Student: The target is an ABM domain-containing protein from Actinomycetota.

Target sequence: MIVITRYSVPEADTEAFQSDAAVAVEVLSRRPGFLGHRLGRAADDPSLWTVVTEWEGAGFYRRALSDFDVKVHAVPLLSRAIDEPTAFELLTSDGSRS

Starting minibinder sequence: HIPISRDVRRRLERLLAGLRATPVGRIDPEGVREAYAGIVERVEDPRSRELLEAFARILQEDPASEFRQMVEGLFVALDN

Modelled complex:
């Protein structure tokens, strides 16, 4: 499972957004089944940001969202994401090479 | 499960319905902030209040165009 959220962040808000994202990822990272994250910015659009989180499965992600600390410290950030599908089942990955 | 009363939940549902029915340019941001603050005042449980206050920052700091999605995210948090 990967979760891809994208954000429109005015340049004046860049530092606050990164701080909010760091807090959100930190509380998510404590939940069972969290595998990692990536924070990125669009190469050609400095206002477009992405937070990608990876989970062992959809059940792990769903259960993470029921945690009180996640609801208080991560869900407000996630609620600012561009309104589009965000949760993707991983069908193939490069990890099979090992 | 986050405990809120039926009265609080109904007030939040009415707020969301109003946001969905109102074009963004016609939203009264201060009216929405006042309505939300009044709802928070009716929450007795400290953890439930903390949750609602965590969402209030969007209403205070962000443009009215984000208010609908904020309240929708609050319902996601309440219902999970």
């Amino acid at each position: 499972m990967i979760v891809i959220t994208r954000y429109s962040v005015p340049e004046a808000d860049t530092e606050a957004f990164q701080s909010d994202a760091a807090v959100a990822v930190e509380v998510l990272s404590r939940r069972p089944g969290f595998l990692g994250h990536r924070l990125g910015r669009a190469a050609d659009d400095p206002s477009l940001w992405t937070v990608v989180t990876e989970w062992e499965g959809a059940g792990f992600y769903r259960r993470a969202l029921s945690d009180f600390d996640v609801k208080v410290h991560a869900v407000p950030l996630l609620s600012r994401a561009i309104d589009e599908p965000t949760a993707f089942e991983l069908l193939t990955s490069d990890g099979s090479r090992s | 499960h986050i405990p809120i009363s039926r009265d609080v939940r109904r007030r939040l549902e009415r707020l969301l319905a109003g946001l969905r029915a109102t074009p963004v340019g016609r939203i009264d941001p201060e009216g929405v902030r006042e309505a939300y603050a009044g709802i928070v005042e009716r929450v007795e449980d400290p953890r439930s209040r903390e949750l609602l206050e965590a969402f209030a920052r969007i209403l205070q700091e962000d443009p009215a165009s984000e208010f609908r999605q904020m309240v929708e995210g609050l319902f996601v948090a309440l219902d999970n």

All structures and effects on binding discussed here come from computation, not from measurement.

What does the binder substitution I58N do?

Tutor: Predicted binding is weaker, so the starting design remains the parent sequence. A polar amide replaces a hydrophobic side chain in helix 3. Neither version can be placed reliably on the target, so contacts cannot explain the difference.

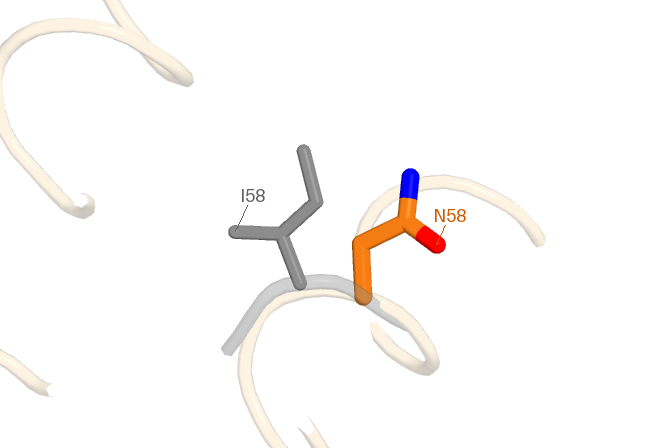
Close-up of I58N, with the old binder laid onto the new pose, the old side chain gray and the new one orange; target residues, blue elsewhere, are too distant to be drawn. The close-ups each come from a single predicted structure, whose polar contacts are dashed; the text follows the consensus of the predictions, so the two can differ.

Student: What about A54V, in the same helix?

Tutor: It also weakens predicted binding, and Ala54 stays. Valine branches close to the backbone and generally suits a helix less well than alanine. That may contribute, but the binder's placement is again too uncertain to tell.

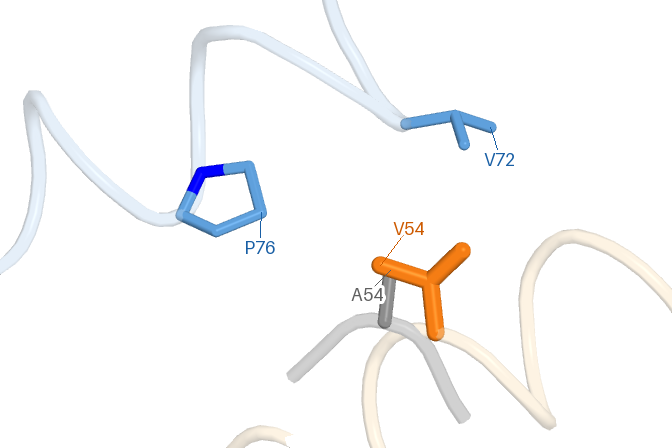
A54V, shown with target residues Val72 and Pro76.

Student: How does D62A fare?

Tutor: Predicted binding is far stronger, and this design becomes the parent sequence. The binder now takes up a well-defined position, with Ala62, in a loop, resting against the target's Arg80. Aspartate might seem the natural partner for arginine, but arginine also has a hydrocarbon stretch that a methyl group can lie against. A plausible reading is that this spot favors a small side chain with no charge to strip of water.

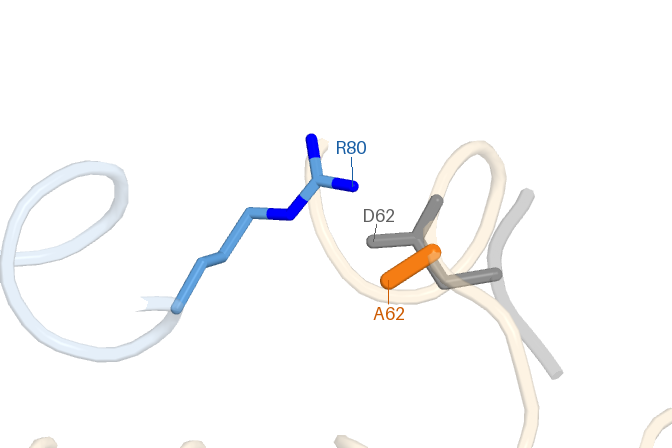
D62A beside the target's Arg80.

Student: What happens with A77W?

Tutor: Predicted binding is much weaker, so Ala77 is retained. In the parent sequence, this helix 4 residue lies against the target's Lys71 and hydrogen bonds to it through its own backbone. With tryptophan, the model no longer finds a dependable arrangement for the complex. The large ring probably does not fit where the helix comes so close to the target.

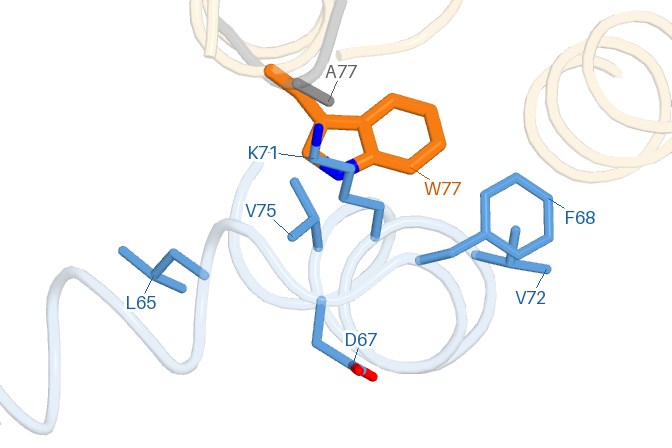
A77W laid onto the parent's pose, among target residues Leu65, Asp67, Phe68, Lys71, Val72 and Val75.

Student: And I58T?

Tutor: This strengthens predicted binding, and Thr58 joins Ala62 in the parent sequence. Threonine touches the target's Pro76 and Arg80, just as isoleucine does. Meanwhile, the binder's Gln69 loses its hydrogen bonds to the target backbone at Ser79 and Arg80, so the contacts do not readily explain the gain.

Perhaps a smaller side chain that keeps isoleucine's branching fits well here. Polarity alone is a doubtful explanation given I58N, although that design still carries Asp62.

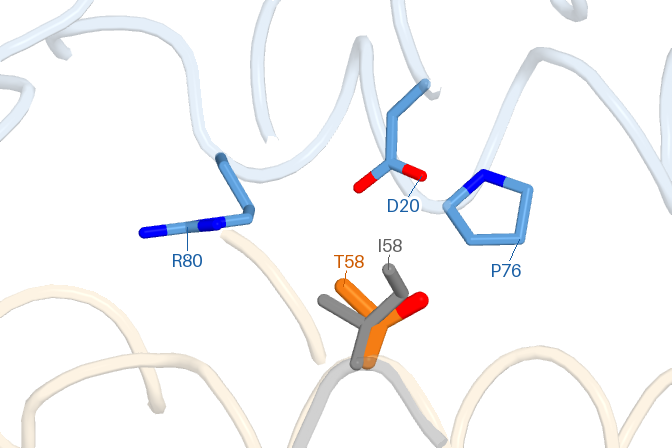
I58T with target residues Asp20, Pro76 and Arg80.

Student: What is the effect of R47F?

Tutor: It makes predicted binding far weaker and is not carried forward. Arg47, in helix 3, leans on the target's Phe68. Pairing aromatic rings might sound attractive, yet with Phe47 the binder has no trustworthy placement. A rigid ring may be harder to accommodate than a flexible arginine, though there are no new contacts to check that against.

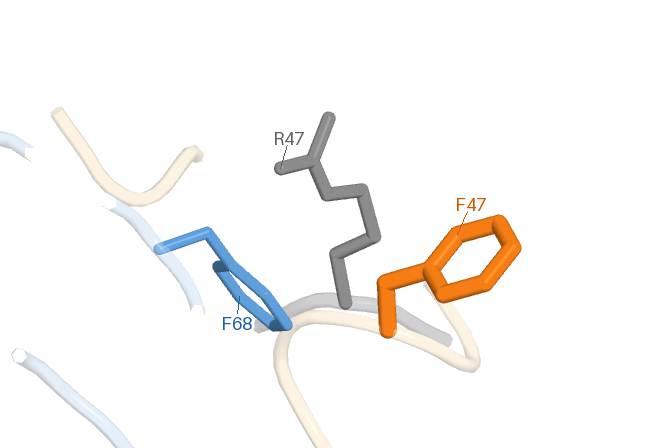
R47F laid onto the parent's pose, next to the target's Phe68.

Student: What does A62Q do?

Tutor: Binding is predicted to be much weaker, so Ala62 stays. Glutamine still touches the target's Arg80, but its neighbors change. The binder's Glu66 loses its salt bridge to Arg80, and its Thr58 loses contact with the target's Pro76.

Other changes look helpful: the binder's Gln69 regains a hydrogen bond to the target's Ser79 backbone, and its Glu72 is no longer near the target's similarly charged Asp83. Evidently they do not compensate. Since both aspartate and glutamine fare far worse than alanine, small size seems to matter here.

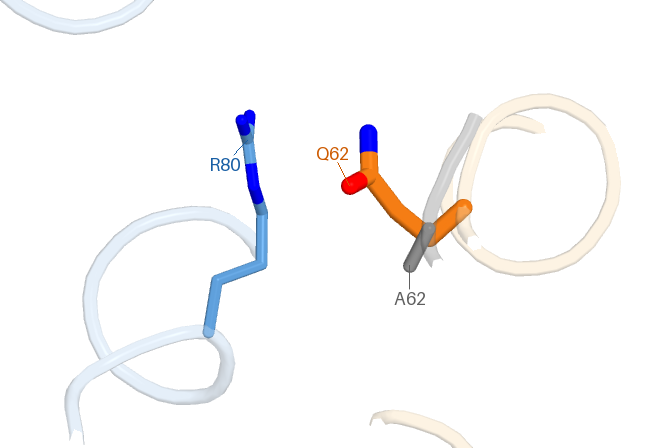
A62Q beside the target's Arg80.

Student: How about M70I?

Tutor: Predicted binding is stronger, and Ile70 enters the parent sequence. Methionine at this helix 4 position touches the target's Ser79 and Arg80, whereas isoleucine touches only Arg80. The binder's Gln69 recovers its hydrogen bonds to the backbone of both residues, and the close approach of binder Glu72 to target Asp83 disappears. The binder's Asn80, however, gives up a hydrogen bond to the target's Leu65 backbone.

The shorter side chain may let helix 4 settle more favorably, which would put much of the benefit in its neighbors' contacts.

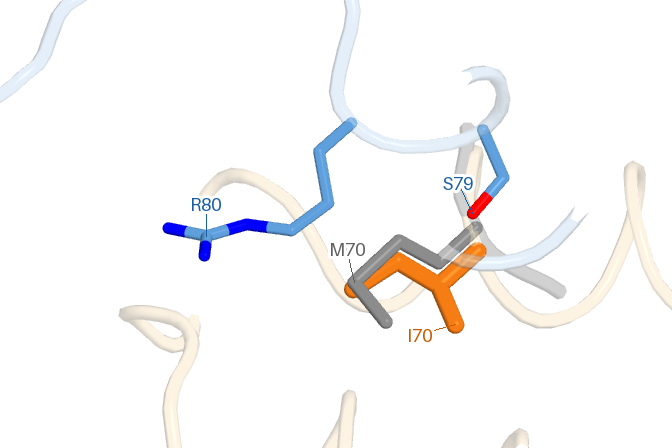
M70I with target residues Ser79 and Arg80.

Student: What comes of E50F?

Tutor: Predicted binding is about the same, and the parent sequence keeps Glu50. Glutamate and phenylalanine at this helix 3 position both lie against the target's Phe68 and Val72, so the ring finds no new partner. Elsewhere, the backbone of the binder's Asn80 loses its hydrogen bond to the target's Lys71. Glutamate's short hydrocarbon segment may already supply the useful packing.

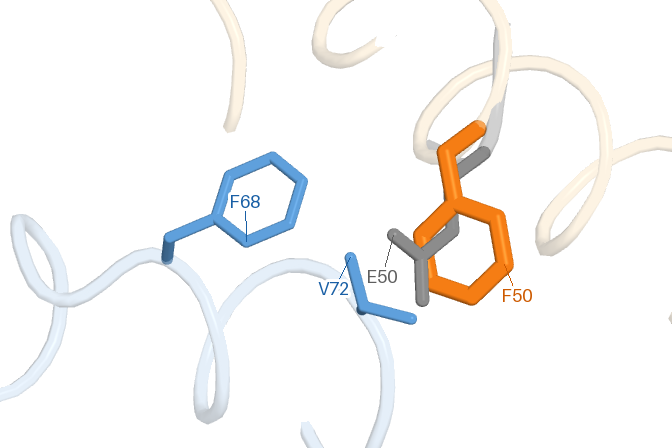
E50F with target residues Phe68 and Val72.

Student: And H1R, at the binder's amino terminus?

Tutor: There is essentially no change in predicted binding, so His1 remains. Histidine only grazes the target's Lys71, and arginine makes no consistent contact. The hydrogen bond from the binder's Asn80 backbone to Lys71 is again lost. The first residue appears to contribute little.

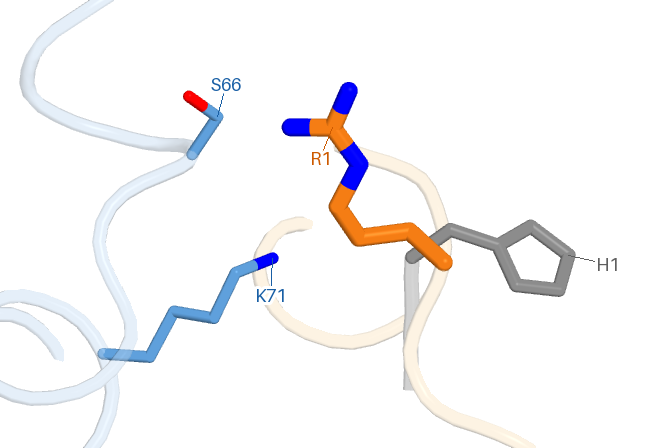
H1R with target residues Ser66 and Lys71.

Student: What about its neighbor, with I2L?

Tutor: Predicted binding holds roughly level, and Ile2 stays. From its loop, isoleucine reaches the target's Phe68 and Lys71. Leucine, equal in size but branched differently, reaches only Phe68, which suggests that this particular contact with Lys71 is dispensable.

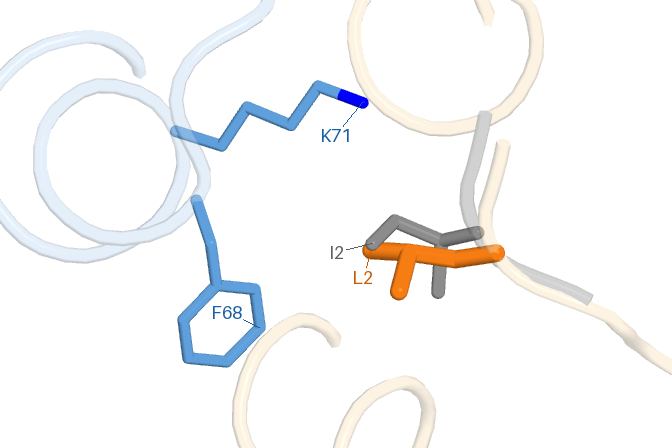
I2L with target residues Phe68 and Lys71.

Student: How does R47A compare with the parent sequence?

Tutor: The two have similar predicted binding, so Arg47 is kept. Alanine still touches the target's Phe68, implying that arginine's length and charge are not required. This also informs R47F, though that design has an earlier parent sequence: its setback more likely comes from adding the ring than from removing arginine.

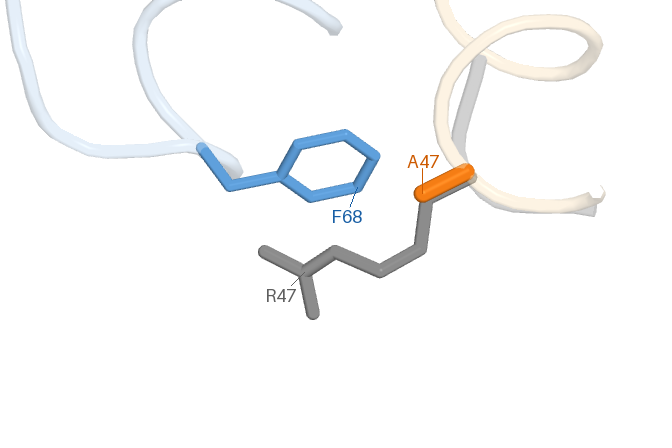
R47A next to the target's Phe68.

Student: What does G73N do?

Tutor: It leaves predicted binding about where it is, and is not adopted. Gly73, in helix 4, only brushes the target's Val75 and Ser79, while asparagine sits against Ser79. The binder's Ile70 now meets Ser79 too, and its Asn80 touches the target's Ser66 and hydrogen bonds to the target's Leu65 backbone. However, the binder's Gln69 loses its hydrogen bond to the target's Arg80 backbone. These gains and losses may offset each other.

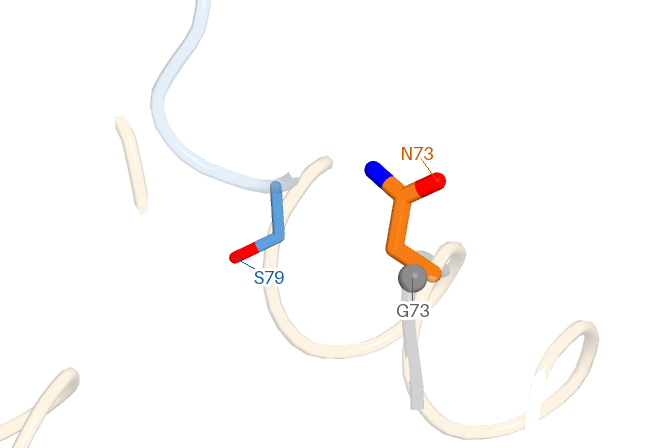
G73N beside the target's Ser79.

Student: What happens with E50W?

Tutor: Predicted binding is practically unchanged, and Glu50 stays. Tryptophan meets the same target residues as glutamate, Phe68 and Val72, and the binder's Asn80 loses its backbone hydrogen bond to the target's Lys71. Together with E50F, this suggests that the position has room for a large ring but gains nothing overall from one.

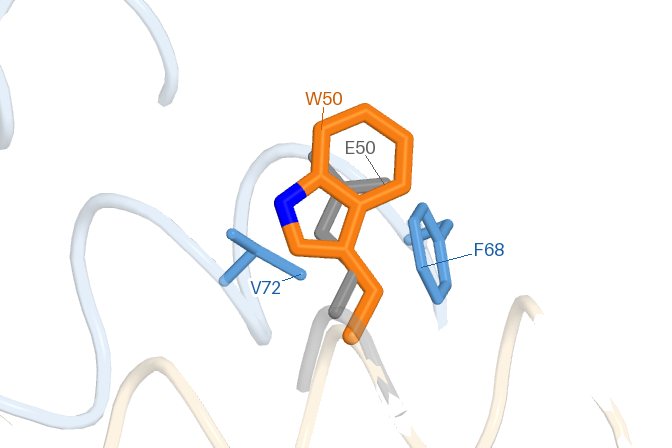
E50W with target residues Phe68 and Val72.

Student: And N80Q, at the binder's carboxyl terminus?

Tutor: The design is on a par with the parent sequence in predicted binding, so Asn80 remains. Asparagine hydrogen bonds through its backbone to the target's Lys71. The longer glutamine instead hydrogen bonds to the target's Arg62 backbone and rests against its Leu65 and Ser66. The chain end seems able to trade one set of contacts for another of similar worth.

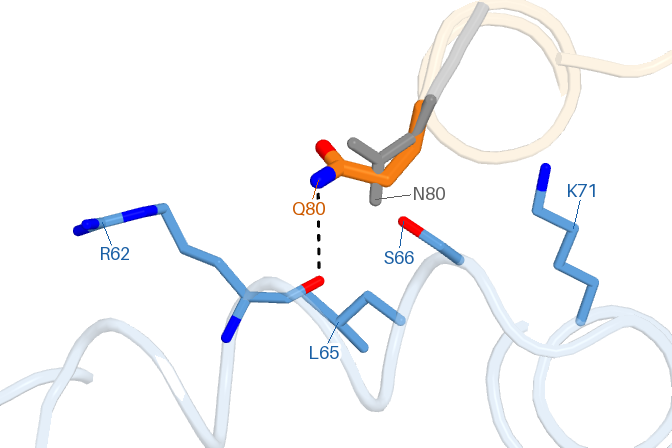
N80Q with target residues Arg62, Leu65, Ser66 and Lys71.

Student: What is the effect of I2S?

Tutor: Predicted binding is again about the same, and the parent sequence keeps Ile2. Small, polar serine gives up isoleucine's packing against the target's Phe68 and Lys71 and finds no lasting contact of its own. A residue can evidently touch the target without being important to the interface.

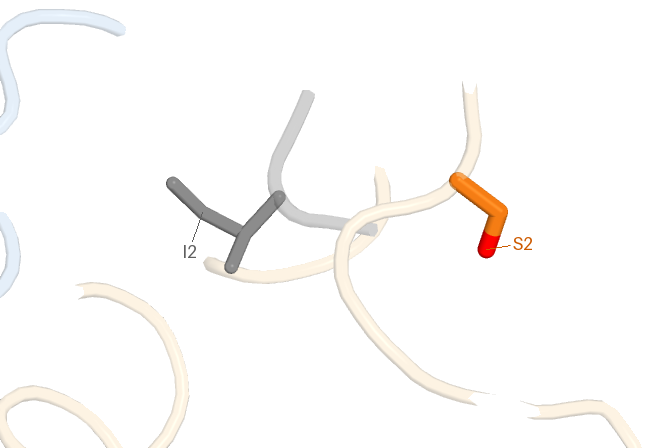
I2S, with the old binder laid onto the new pose and no target residue near enough to be drawn.

Student: Which design is best overall?

Tutor: The one carrying I58T/D62A/M70I. Its predicted binding is far stronger than that of the start, and its interface is modelled with confidence.

Its sequence is: HIPISRDVRRRLERLLAGLRATPVGRIDPEGVREAYAGIVERVEDPRSRELLEAFARTLQEAPASEFRQIVEGLFVALDN

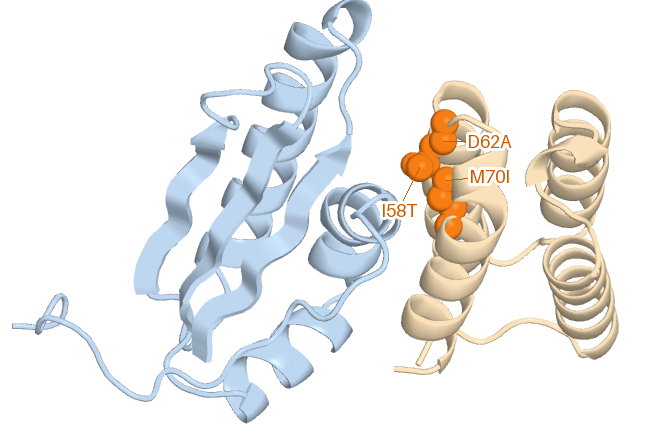
The whole final complex, with the target pale blue, the binder pale orange and the side chains of I58T/D62A/M70I as orange spheres.

Student: So what does this target want from a binder?

Tutor: The predictions favor compact side chains around the target's Arg80: alanine at binder position 62, threonine at 58 and isoleucine at 70. Polar contacts surround this cluster. The binder's Glu66 and Arg68 form salt bridges with the target's Arg80 and Asp83, respectively, and its Gln69 hydrogen bonds to the target backbone from Ser79 to Ala81.

The binder's nonpolar Leu51, Ala54 and Phe55 together cover the target's Lys71, Val72, Val75 and Pro76, while its small Ala77 sits close against Lys71. The roles of binder positions 51, 55, 66, 68 and 69 rest on the modelled structure alone, since no substitution tests them.

The predictions disfavor aspartate or glutamine at binder position 62, tryptophan at 77 and phenylalanine at 47, as well as asparagine at 58 and valine at 54 in the starting design. Positions 1, 2, 50, 73 and 80 tolerate the substitutions tried, but added bulk or extra contacts there bring no clear gain in predicted binding.